Student: Which surface of the target does this minibinder cover?

Tutor: The target is a tail assembly chaperone from Hyphomicrobiales, and the binder covers a largely helical face, with a hydrophobic patch bordered by loops and charged side chains. All structures and binding outcomes here are computed rather than measured.

Student: The target sequence is: MSTFEFDGFDAYSLDENLENGQGVTIEYDDGRRFTIHRAGGANKRFGQLLSARMKPLARKIETGTLPDETANRILAEVYAATVIIGWEGITSKGQPVPFTAENVVAFLLAMPEVFTAIRQDANNLANFRREATEIAAKN

The 74-residue starting binder is: SRRRRRLRRIRRRLARLARLSPSELKSEYFSTINAFYEFFFGIMDFLDDDDDDDEDDVDEVRRLLGRVYKRRFA

Predicted starting complex, target first:
Amino acid sequence: MSTFEFDGFDAYSLDENLENGQGVTIEYDDGRRFTIHRAGGANKRFGQLLSARMKPLARKIETGTLPDETANRILAEVYAATVIIGWEGITSKGQPVPFTAENVVAFLLAMPEVFTAIRQDANNLANFRREATEIAAKN
Amino acid sequence: SRRRRRLRRIRRRLARLARLSPSELKSEYFSTINAFYEFFFGIMDFLDDDDDDDEDDVDEVRRLLGRVYKRRFA
């Protein structure tokens, strides 16, 4: 009795399978797609890993001496481990790049504007609602 | 320029946040750790975007961000 599943309100309701299960697939360039979880919400590993990786750096953060490259690499590693769950069409010199954590980090650091777009989409609640559909390619 | 104006706006916002109590920061602005790190990395990304920024302005923003961090997790 203390737990309910209320009907309706799909525009406001989040889908845990999209947030942390099968994910959502988004095209960022012609034929180049990433499948992502939400950066937060039902994806508890994201917040847990990010906090664990940033905690040892607290003094550098507090004193303003944390290098930008260190911060970016940590975030890319957390995204590769907890948010990006697949990709399609990612190639180097015409050859498919295998989907691995190391290769995802390399991509995110080499393509900072795509990384920013992925971060925006992983934090956009509209992408993870029950009525969510695959988002159109980025402009 | 638009970038200089945005940098000043970020600095002013950080200065205001740095004066709030830890309780106010937590309850009114950064109720979750994820909310704080989304804010934190948004600013870090902005600072990394362009090398033409005045180094003193960038250094002050980084220092203020560190003070907000310290108070949020105090």

Each mutant is compared with the baseline, the best design so far. What does D48S, in the binder's helix 3, do?

Tutor: It is predicted to boost binding. D48 lies against the target's D68, bringing negative charges together, whereas serine only grazes it. Relief of that repulsion probably explains the gain, and D48S enters the baseline.

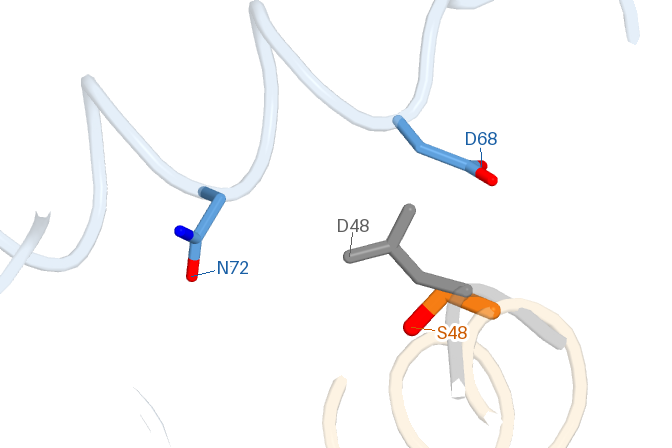
D48S beside target D68 and N72, with the old side chain gray, the new one orange and target residues blue. Dashes in these pictures mark polar contacts in a single prediction; the description keeps to bonds found in a majority of the models.

Student: What about G66H in helix 4?

Tutor: This mutant is expected to be a far weaker binder. Glycine just brushes target I61 and E62, and with histidine the binder has no reliable placement. There may be too little room for a ring.

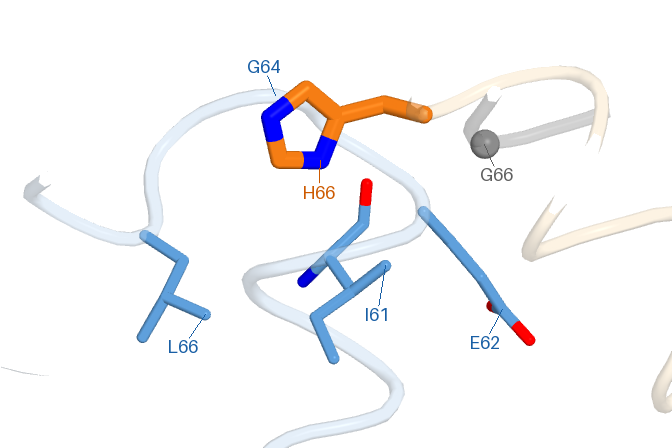
G66H with target I61, E62, G64 and L66.

Student: How does N34Y in helix 3 fare?

Tutor: The replacement is predicted to diminish binding, so N34 stays. Asparagine rests on target F46, while tyrosine reaches G40 and G47 as well. Binder S48 and R62 also gain contacts, so the contacts leave the loss unexplained.

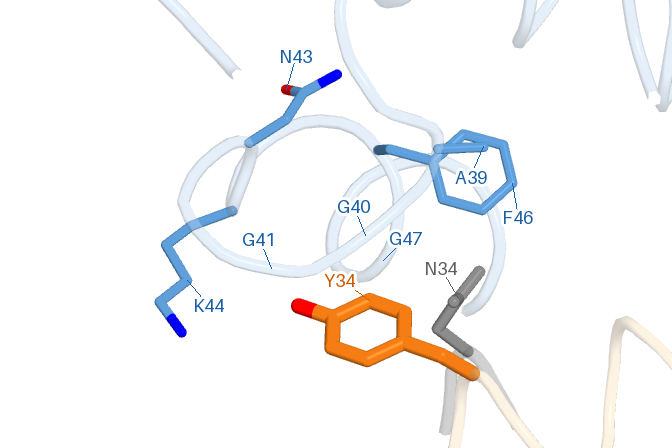
N34Y near target G40, F46 and G47.

Student: And a small side chain at binder position 66, G66S?

Tutor: Serine is predicted to diminish binding sharply. Glycine's light touch on target I61 and E62 again gives way to an uncertain pose, suggesting that even a small addition disrupts the fit.

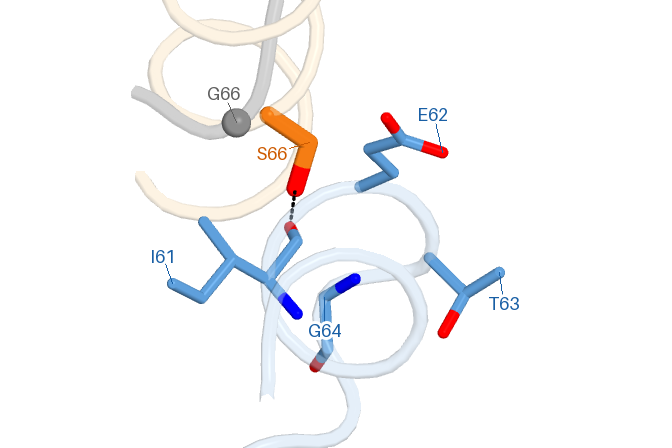
G66S alongside target I61, E62, T63 and G64.

Student: What happens with a charge there, G66E?

Tutor: It too is expected to be a much weaker binder, with no dependable pose. Glutamate could repel target E62, but that cannot explain histidine and serine. More likely this spot needs glycine's tiny size or backbone freedom. The baseline keeps G66.

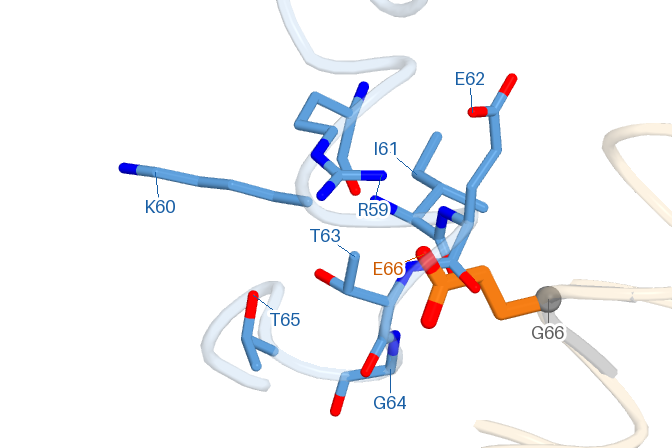
G66E laid onto the earlier design's pose, near target I61, E62 and G64.

Student: Further along helix 4, what does Y69N do?

Tutor: It is predicted to diminish binding greatly. Tyrosine lies across target A58, I61 and E62, and with asparagine no convincing complex emerges. A short polar side chain presumably cannot cover the same surface as a broad ring.

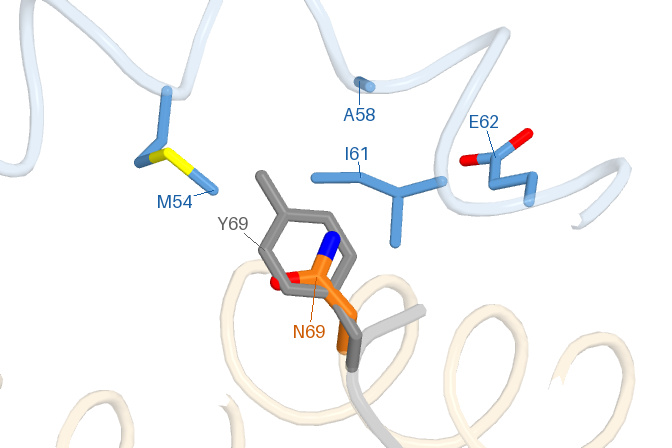
Y69N facing target M54, A58, I61 and E62.

Student: Suppose N34S and F41R in helix 3 come together with Y69L.

Tutor: That combination is expected to be a far weaker binder. F41 sits among target L50, M54, A71 and L75, but arginine leaves this hydrophobic patch to hydrogen-bond with N72. S34 hardly reaches target F46, and L69 meets target M54, K55 and A58. The binder shifts, and its D45 loses a salt bridge to target R119. Losing the F41 ring is a plausible cause, though no replacement is isolated. None is kept.

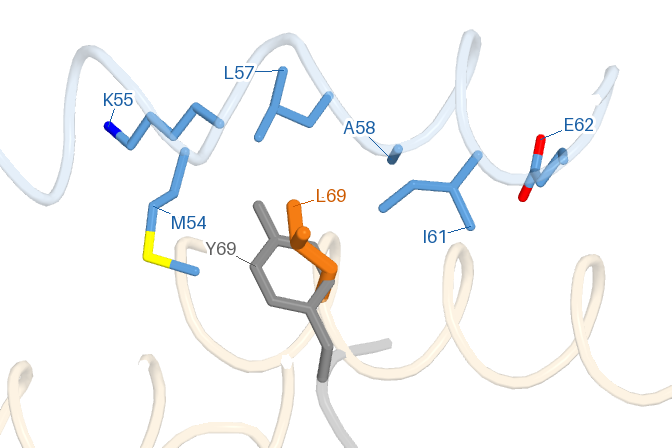
Y69L with target M54, K55, A58 and I61.

Student: What comes of F40Y in helix 3?

Tutor: The added hydroxyl is predicted to boost binding. Phenylalanine presses on target M54 and I61, while tyrosine only skims I61, L66 and A71. Elsewhere, binder N34 gains a hydrogen bond to the backbone of target G47, but binder R62 loses one to target L66. These trades don't clearly explain the gain. F40Y joins D48S in the baseline.

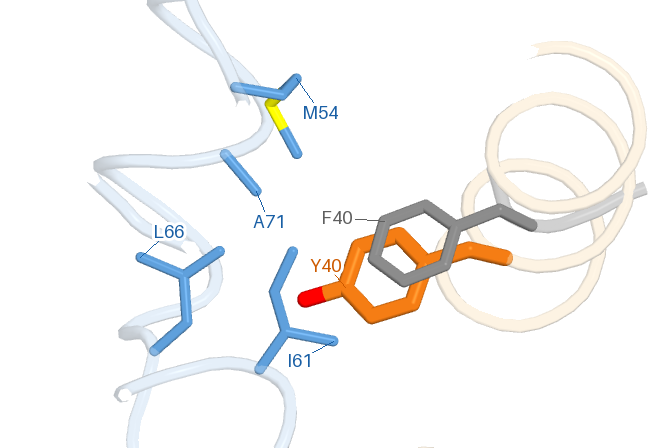
F40Y among target M54, I61, L66 and A71.

Student: And D51P, in a binder loop?

Tutor: Predicted binding is essentially unchanged. Neither residue makes a lasting contact with the target, and the loop seems to tolerate proline's rigidity. The baseline retains D51.

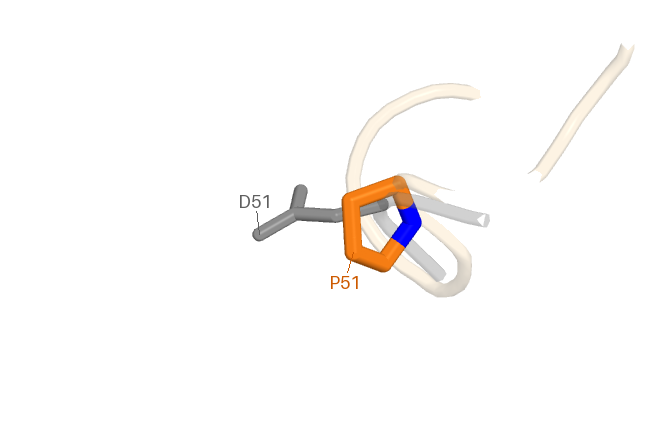
D51P, with no target residue close enough to draw.

Student: How does F41Y compare with the baseline?

Tutor: It is expected to be a much weaker binder, so F41 stays. Both rings contact target M54, A71 and L75, and tyrosine adds a hydrogen bond to the backbone of A71. The contacts alone don't account for this, but burying a hydroxyl in a hydrophobic patch may cost more than the bond repays.

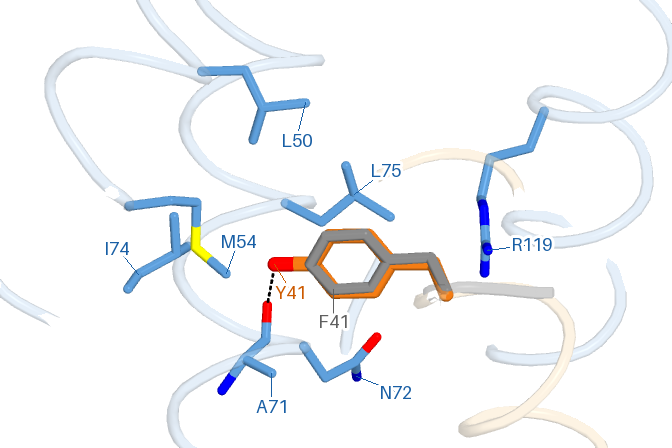
F41Y with target L50, M54, A71 and L75.

Student: What about T32E, in the loop before helix 3, combined with N34S and S48R?

Tutor: Together they are predicted to boost binding. Where threonine has no stable contact, E32 hydrogen-bonds to the backbone of target G41. S34 gives up asparagine's bond to target G47 and rests on F46. R48 forms a salt bridge that serine cannot, with target D68, although it nears the positive target R119 and binder R62 loses its own bridge to D68. Binder I33 also settles against target G47 and S51. All three replacements enter the baseline, with the credit belonging to the set.

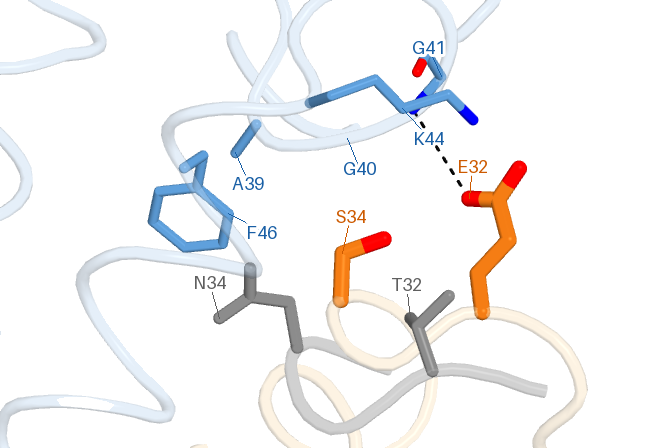
N34S and T32E near target G41 and F46, with the old binder laid onto the new pose.

Student: What does I33D do, early in helix 3?

Tutor: Aspartate is predicted to diminish binding, and it is not kept. Isoleucine leans on target G47 and S51, while aspartate only grazes S51, and binder E32 loses its bond to target G41. A hydrophobic side chain may help seat this end of the helix.

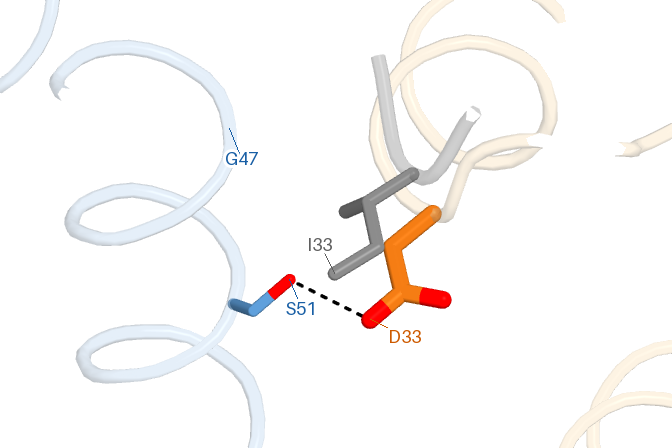
I33D beside target G47 and S51.

Student: And D49E, toward the other end of that helix?

Tutor: This mutant is expected to bind about as well as the baseline, which stays as it is. Neither acid engages the target steadily, so the extra length probably has little to act on.

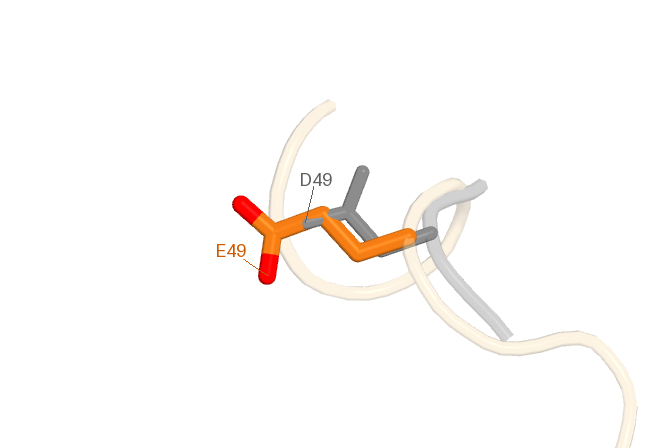
D49E, with no target residue within drawing range.

Student: How about the loop replacement L20M?

Tutor: It makes no appreciable difference to predicted binding. One hydrophobic residue replaces another, neither in sustained contact with the target, and L20 remains.

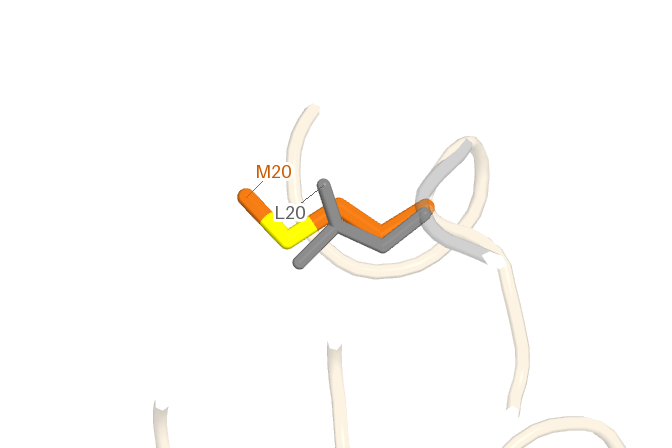
L20M, without any target residue near enough to show.

Student: What if R48D restores the starting aspartate?

Tutor: The result is expected to be a weaker binder. The salt bridge with target D68 becomes a pairing of like charges, although binder R62 regains its bridge there. Aspartate thus compares poorly with both serine and arginine, consistent with repulsion. R48 stays, but this comparison doesn't tell us whether arginine alone beats serine.

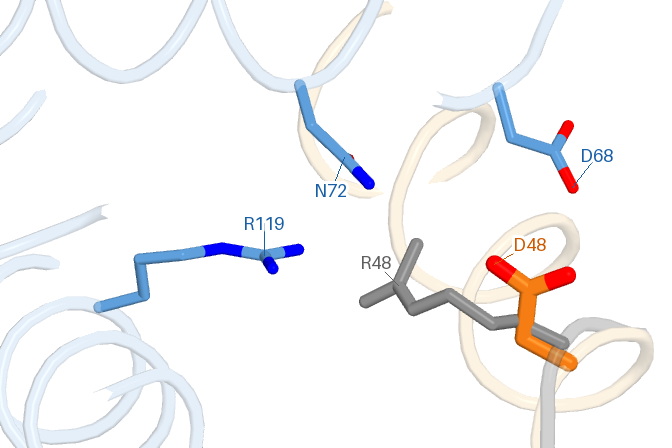
R48D near target D68, N72 and R119.

Student: What follows from R62M in helix 4?

Tutor: Methionine is predicted to diminish binding. Arginine hydrogen-bonds to the backbone of target G64 and L66. Methionine still touches G64, but its side chain cannot donate those bonds, which probably loosens the hold on this target loop. Binder E32 and Y40 lose contacts too, and R62 is retained.

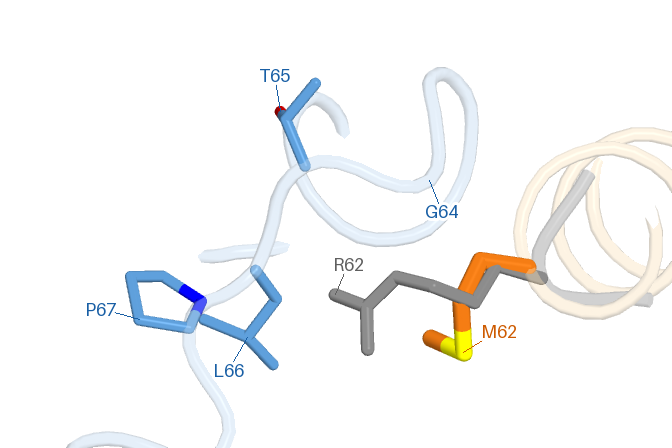
R62M along target G64, T65, L66 and P67.

Student: And F41H together with Y69W and F73N in helix 4?

Tutor: This mutant is expected to be a far weaker binder. H41 keeps target M54, A71 and L75 but loses L50. W69 covers the same target residues as tyrosine, and N73 loses phenylalanine's faint touch on target S51. Binder E32 and I33 also lose contacts. A polar ring in the hydrophobic patch would fit the other results at position 41, but the blame cannot be assigned to one replacement.

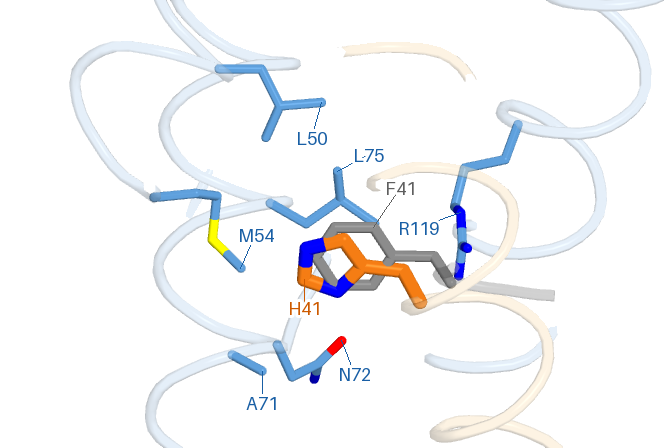
F41H with target L50, M54, A71 and L75.

Student: Which design is best overall?

Tutor: The baseline carrying T32E, N34S, F40Y and D48R, which is expected to be a far stronger binder than the start. Its sequence is: SRRRRRLRRIRRRLARLARLSPSELKSEYFSEISAFYEFYFGIMDFLRDDDDDDEDDVDEVRRLLGRVYKRRFA

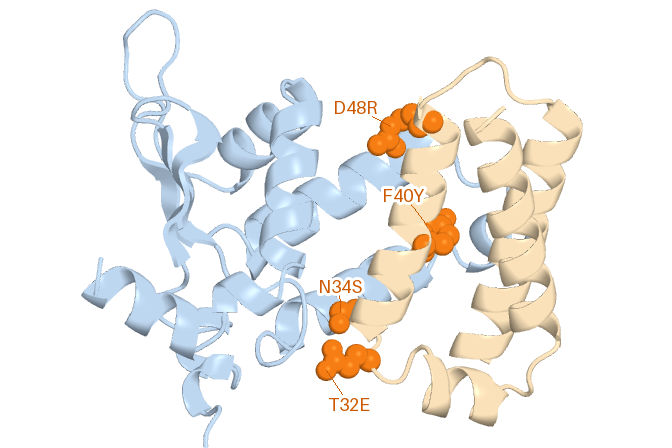
The whole final complex, with the target pale blue, the binder pale orange and side chains that differ from the start as orange spheres.

Student: So what does this target want from a binder?

Tutor: The predictions favor an aromatic core. Binder F41 sits on target L50, M54, A71 and L75, and binder Y69 on target A58, I61 and E62. Binder Y37 and Y40 both meet target M54 in the final complex, with tyrosine preferred over phenylalanine at 40. Nearby, they favor hydrophobic isoleucine at binder position 33 and glycine at 66.

Around the rim, they favor matched polar partners: binder R62 for the backbone of target G64 and L66, and serine or arginine at binder position 48 opposite target D68. The best design also pairs its D45 with target R119, its E32 with the backbone of target G41 and its small S34 with target F46, though their separate contributions are unknown.

They disfavor acids at binder positions 33 and 48, tyrosine at 34, polar groups at 41, anything larger than glycine at 66 and a short polar residue at 69. An added contact or hydrogen bond does not by itself mean stronger predicted binding.